User: The target is a DUF5085 domain-containing protein from Enterococcus, possibly just one domain of it.

Target sequence: MKIEKRPLYMKNLISFTKEIHPSDWEKGLTTLEVLELEDGLYQTGPLFFSIKDVPDNEEKAFTFYMPINWTTEFPPELTTVAFIDELSIDEAVLLRQADNEDNFLSARKLIDKYAEEEQLILDEETFVVCIEAYGEYILDIYVPIKDVI

Starting minibinder: HLSAEEEDEERIQAPSAALYKLLIAIAEFAWDEDQPKAERMEELQEFEEELEEIEADIETIKDEEARASLMNSLERVKGYAAKQRKAVEASPDN

Co-folded model of the target and the binder:
């Protein structure tokens, strides 16, 4: 496994938010893919999601993101879907799961250990970029750096 | 006093919003597999009836290109609902 520091920049995102058990993460990607209803909109980059812990809950707060070529709007009464102009993380700790034997939660713990050693203050949010290769996903795990102490 | 073009824009916006609401409802239905099969079949029927109502609304749109675009979106949601029906029909009774 390889840990490094790298930015994450994405534009024109359809987002979908739901509290789920982490084992259901692929269902969130499937839901996101069906939200592309308008003619002329198409995916321009990898799907990704973010995770936040929910206190005393096995389910976690997931937000799923799909980068698209152009802007769109959703009905305001839909509170779980949105369009986001830009997501910009200037510096994050990145870990790529090369062996695909660990899940992204185990990867976060390795990143936390690295951050302790490097005296970094990390954000609570974990980002997982899903790179599709040969019918499987390669997962790039990013955790934003909030400060250096 | 709305013009014919302004009234047609409202005819486009309403069914577009209804399709997104319905799509989200179907996606959330797909996550909740704990309901008895009979209840899931009833909910699918309600989705399908709502699709018919939305289709009728889309057919009132005068702008031919907008109507065709929304009909394509409708067909995508119909396909998703049909996929869910197939999955529920194949599931065991409970």
């Amino acid at each position: 496994m390889k840990i490094e520091k790298r930015p994450l920049y994405m534009k024109n995102l359809i987002s979908f938010t739901k509290e789920i058990h982490p084992s259901d993460w692929e269902k969130g990607l499937t839901t996101l893919e069906v939200l592309e209803l308008e003619d002329g909109l198409y995916q321009t980059g990898p799907l990704f999601f973010s995770i936040k812990d929910v206190p005393d809950n096995e389910e976690k707060a997931f937000t799923f993101y799909m980068p698209i070529n152009w802007t769109t709007e959703f009905p305001p009464e839909l509170t779980t879907v949105a369009f986001i102009d830009e997501l910009s993380i200037d510096e994050a700790v990145l870990l790529r799961q090369a062996d695909n034997e660990d899940n992204f939660l185990s990867a976060r713990k390795l990143i936390d250990k690295y951050a302790e050693e490097e005296q970094l203050i990390l954000d609570e949010e974990t980002f997982v970029v899903c790179i599709e290769a040969y019918g499987e996903y390669i997962l790039d795990i990013y955790v934003p750096i909030k400060d250096v102490i | 006093h709305l013009s014919a073009e302004e009234e047609d824009e409202e005819r486009i916006q309403a069914p577009s919003a209804a399709l997104y609401k319905l799509l989200i409802a179907i996606a959330e239905f797909a996550w909740d597999e704990d309901q008895p099969k009979a209840e899931r079949m009833e909910e699918l029927q309600e989705f399908e009836e709502e699709l018919e109502e939305i289709e009728a609304d889309i057919e009132t749109i005068k702008d031919e290109e907008a109507r065709a675009s929304l009909m394509n979106s409708l067909e995508r949601v119909k396909g998703y609902a049909a996929k869910q029906r197939k999955a529920v029909e194949a599931s065991p009774d409970n």

How does this design sit?

Model: Binder helix 1 lays Y20, L23 and I24 against a hydrophobic patch that includes the target's V34, L35, L37, F74 and L78. Helix 3 runs alongside, hydrogen bonding to the target loop from E36 to D39. All structures and outcomes here are computed, with nothing measured in an assay.

User: The first trial is Q13R, in helix 1, where Q13 has no steady target contact. True or false: the variant and the starting design are predicted to bind about equally?

Model: False; the variant is predicted to bind better. R13 forms a salt bridge with the target's E77, replacing the one from binder K21, and binder E28 gains one with target K18. The long, positive side chain probably suits this acidic loop. This design becomes the baseline, the best so far, on which further changes build.

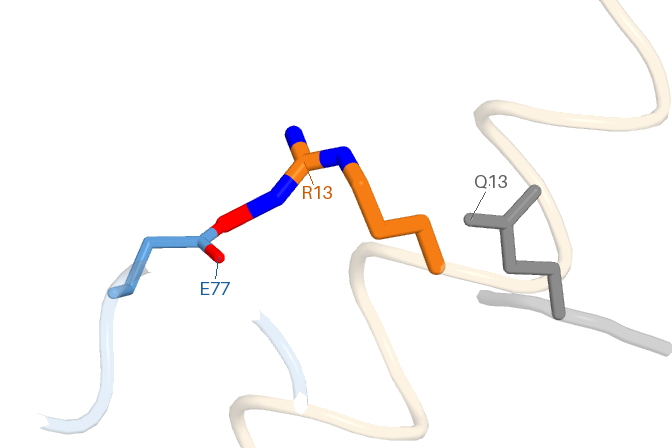
Q13R beside target E77, with the old side chain gray, the new one orange and target residues blue. These views use one predicted model apiece and draw its polar contacts as dashes; the discussion ignores those that don't recur across predictions.

User: Binder S73, in helix 3, rests against the target's L37. Is S73T predicted to be neutral?

Model: No, it's predicted to be detrimental, so it is dropped. T73 still touches that leucine, but binder V77 no longer does. The added methyl may disturb the local fit.

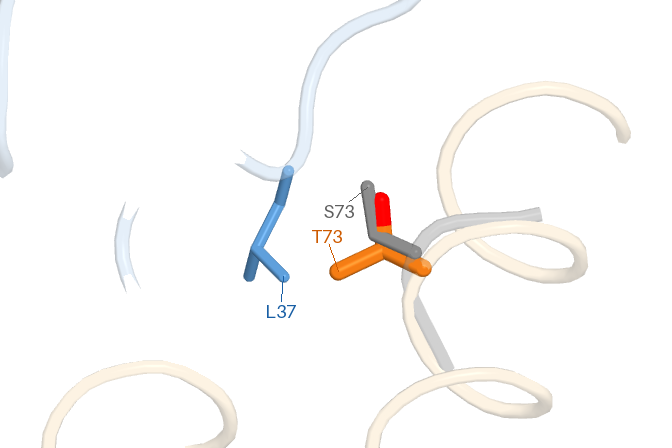
S73T with target L37.

User: Say we make V77N, one turn further along, where the valine also packs against target L37. Predicted gain, loss or no real change?

Model: A predicted loss. N77 finds no steady partner, binder Y20 and L23 lose contact with target L37, and binder N72 loses its hydrogen bond to target D39. A polar amide probably fits poorly in this hydrophobic cluster. V77 stays.

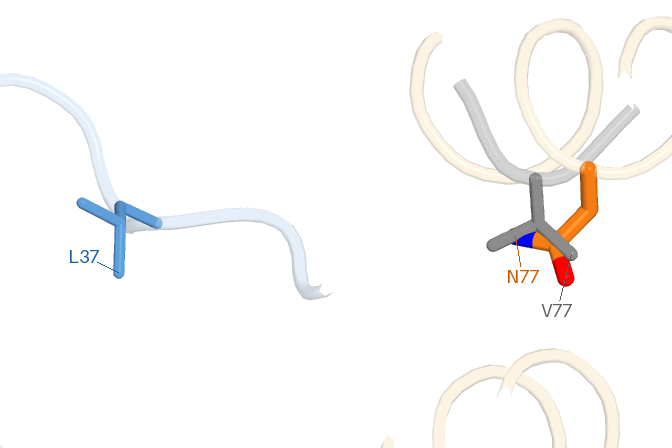
V77N with target L37.

User: In helix 1, L23 touches the target's V34, L35 and L37. Determine whether predicted binding rises after L23Y.

Model: No, predicted binding falls sharply. Y23 keeps only target V34, which binder Y80 stops touching, though binder Y20 picks up target L35. The ring is probably too bulky for this spot, and the baseline stands.

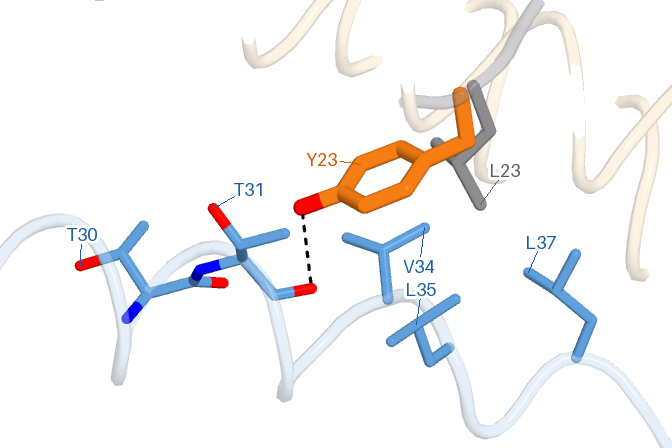
L23Y with target V34, L35 and L37.

User: Next come S16P and R76Y together. S16, in helix 1, grazes target P75. R76, in helix 3, lies against target L37 and hydrogen bonds to the backbone there and at E36. Does the pair affect predicted binding?

Model: It seems to: predicted binding weakens, and neither is kept. P16 still grazes target P75. Y76 packs against target V34 and L37 without the arginine's hydrogen bonds, and binder R13 loses its salt bridge. Proline can distort a helix, so either change could be responsible.

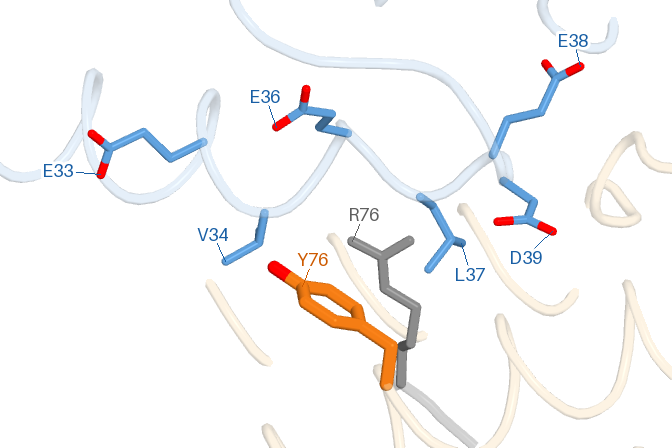
R76Y with target V34, E36, L37 and D39.

User: Now R76Y comes with Y20F. R76 starts from the same contacts, and Y20, in helix 1, nestles among target L37, F74, P75 and L78. Is the binder predicted to become less sticky?

Model: Yes, much less sticky in the prediction, so both are dropped. F20 keeps the same partners, while Y76 touches target V34 and L37 and hydrogen bonds to the backbone of V34. Binder I24, N72 and V77 lose contacts. The larger drop hints that Y20's hydroxyl matters, but its contacts don't show why, and neither change is tested alone.

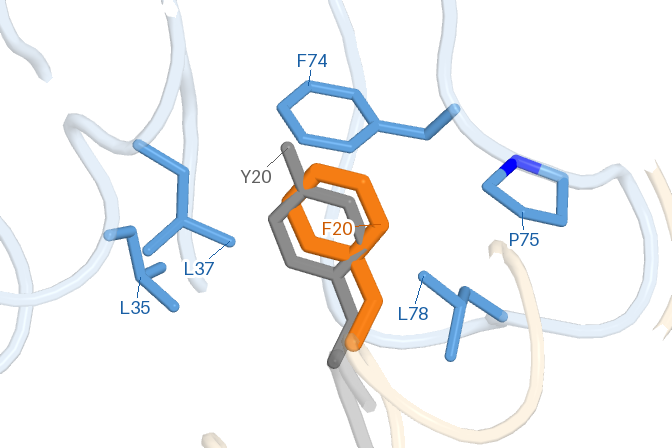
Y20F with target L37, F74, P75 and L78.

User: K21D and L23V are both in helix 1. K21 touches target E77 and L78, and L23 touches target V34, L35 and L37. True or false: this variant and the baseline are predicted to bind about equally?

Model: False; the variant is predicted to bind better and becomes the baseline. D21 only brushes target L78, and V23 keeps just target V34. Meanwhile binder R13 packs against target E77, binder Y20 reaches target L35, and binder I24 reaches target F16. Shorter side chains may let the helix settle, though neither change can take sole credit. Y23 gave up the same contacts as V23, which points to bulk as its problem.

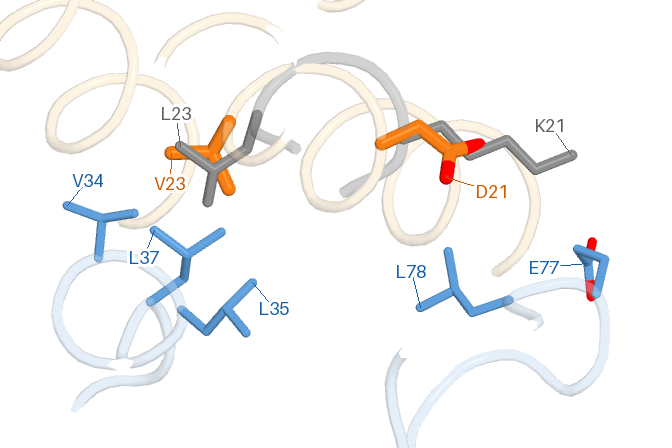
L23V and K21D with target V34, L35, L37, E77 and L78.

User: A14, in helix 1, has no steady target contact, and S73 now hydrogen bonds to the backbone of target L37. Is A14E with S73T predicted to be neutral?

Model: Yes, about neutral in the prediction, so the baseline stays. E14 finds no partner, T73 trades the hydrogen bond for packing against that leucine, and binder Y20 loses target P75. The earlier cost of S73T may depend on its background or be offset by A14E; the contacts don't settle it.

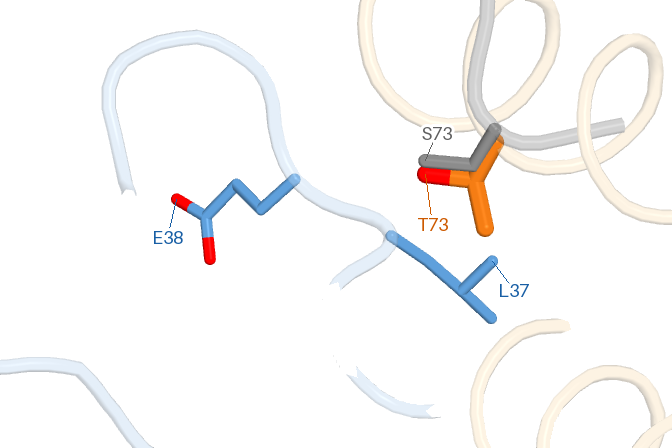
S73T with target L37 and E38.

User: Say we make W31Q and D63N. W31, in helix 1, lies against target K18, I20 and K27 and hydrogen bonds to K27's backbone. D63, in a loop, has no steady target contact. Predicted gain, loss or no real change?

Model: A predicted gain, and both join the baseline. Q31 keeps the packing and hydrogen bond with target K27 and adds a hydrogen bond to target T31, while binder A17 reaches target L78. A slimmer amide may suit this polar edge. N63 has no partner, but it removes a negative charge from a binder facing an acidic target, so it may contribute too.

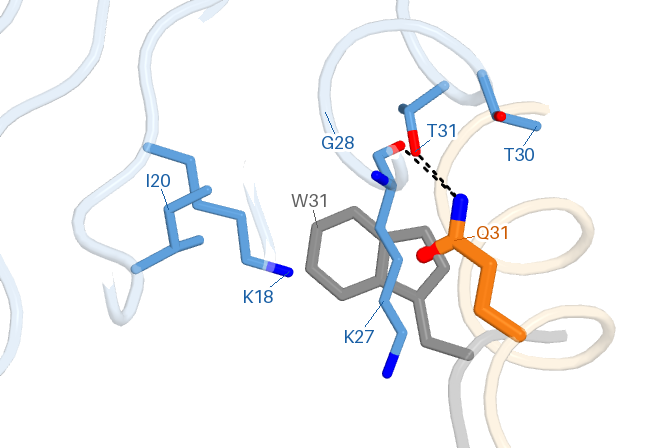
W31Q with target K18, I20, K27 and T31.

User: Neither L22, in helix 1, nor E33, in a binder loop, steadily touches the target. Determine whether predicted binding rises after L22T with E33D.

Model: No, predicted binding stays flat. The new residues also stay clear of the target, which probably explains it. Neither is kept.

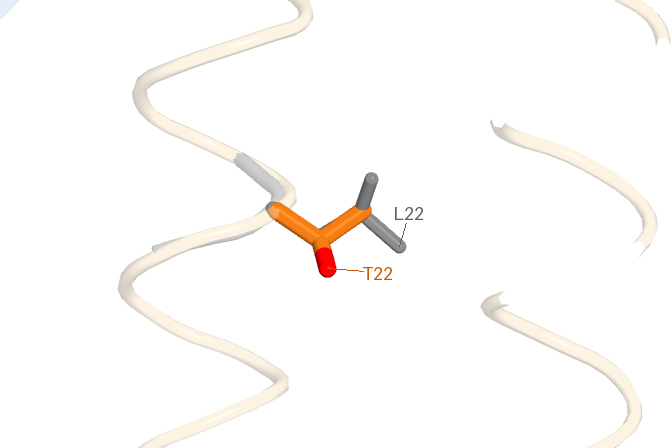
L22T, with no target residue close enough to draw.

User: R76K and K86A are both in helix 3. R76 hydrogen bonds to the backbone of target E36 and L37, packs against L37 and D39, and now forms a salt bridge with D39. K86 has no steady target contact. Does the pair affect predicted binding?

Model: It doesn't appear to in the prediction, so the baseline stands. K76 keeps the salt bridge and both interactions with target L37, while A86 has no partner. Lysine seems to cover most of the arginine's job.

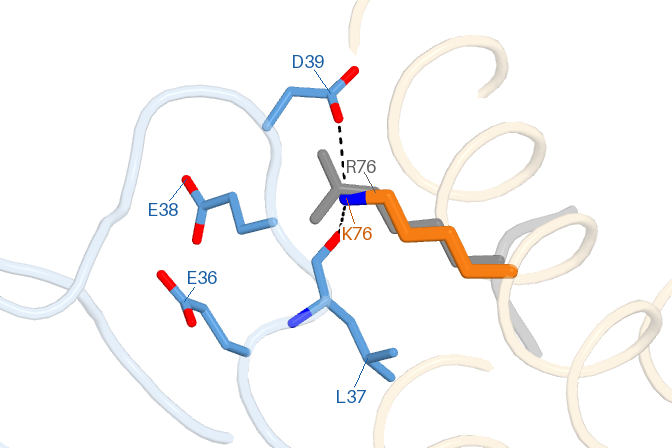
R76K with target E36, L37 and D39.

User: In helix 1, L19 grazes target L37, and Y20 sits among target L35, L37, F74 and L78. With L19V and Y20Q, is the binder predicted to become less sticky?

Model: Yes, far less sticky in the prediction, and both are dropped. The variant has no reliable placement on the target, so there are no new contacts to read. Removing the ring from the hydrophobic patch is the likely cause, though L19V may contribute.

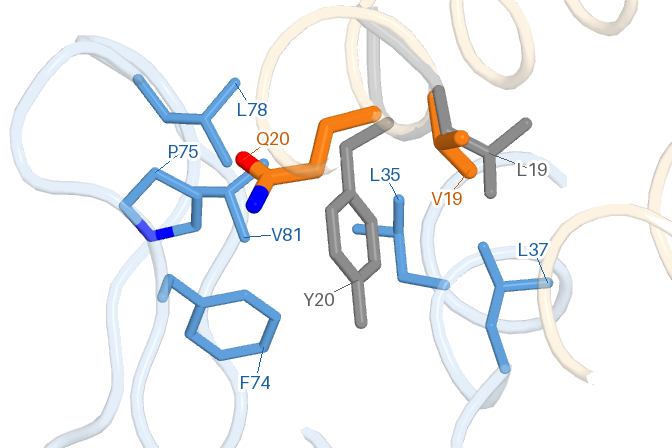
Y20Q and L19V, laid onto the earlier design's pose, with target L35, L37, F74 and L78.

User: Take R76K alone, replacing the arginine that holds target E36, L37 and D39. True or false: it and the baseline are predicted to bind about equally?

Model: True, they are predicted to bind about equally. K76 again holds target L37 and D39, so the hydrogen bond to target E36 appears dispensable. R76 stays.

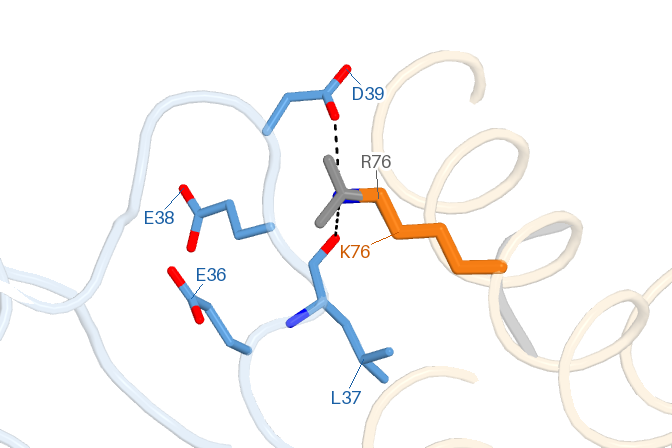
R76K alone, with target E36, L37 and D39.

User: E28, in helix 1, forms a salt bridge with target K18. Is E28M predicted to be neutral?

Model: No, it's predicted to be detrimental, and E28 stays. M28 packs against target K18 and T31 but cannot pair charges. Binder Q31 loses its hydrogen bond to target T31, and binder A17 loses target L78. The new packing apparently doesn't make up for these losses.

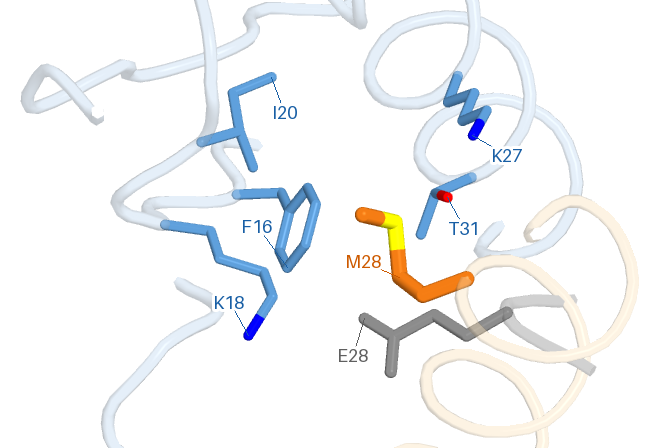
E28M with target K18 and T31.

User: Say we combine S69K and R76K in helix 3. S69 now has no steady target contact, and R76 holds target E36, L37 and D39. Predicted gain, loss or no real change?

Model: No real change is predicted, so neither is kept. K76 behaves as before, and K69 adds a salt bridge with target E38. An exposed charge pair may do little more than replace contacts with water.

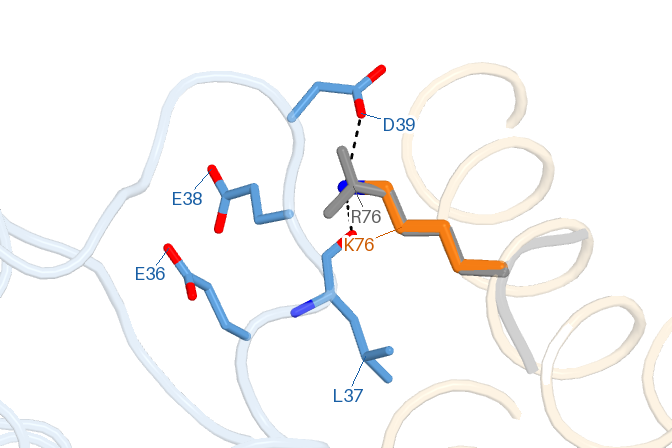
R76K with target E36, L37, E38 and D39.

User: Which design is best overall?

Model: The one carrying Q13R, K21D, L23V, W31Q and D63N. It has a confidently modelled interface and is predicted to bind far better than the start.

Its sequence: HLSAEEEDEERIRAPSAALYDLVIAIAEFAQDEDQPKAERMEELQEFEEELEEIEADIETIKNEEARASLMNSLERVKGYAAKQRKAVEASPDN

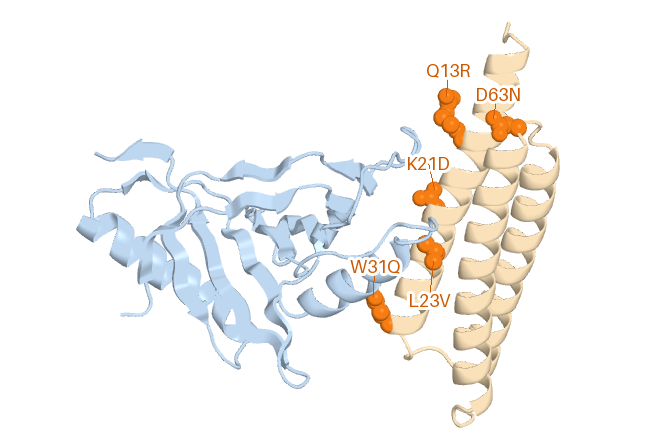
The final complex, with the target pale blue, the binder pale orange and side chains that differ from the start as orange spheres.

User: What does this target want from a binder?

Model: The predictions favor a hydrophobic center: binder Y20 among target L35, L37, F74 and L78, supported by binder I24 and V77, with a modest aliphatic side chain at binder position 23 against target V34.

Around it they favor matched charges: binder R13 for target E77, binder E28 for target K18, and arginine or lysine at binder 76 for target D39. Binder Q31 appears to suit the edge at target K27 and T31, although it comes paired with D63N.

On the binder, they argue against a bulky ring at 23, a polar amide at 77 and giving up the acid at 28. Replacing Y20 or putting tyrosine at 76 also looks risky, though both are seen only in combinations.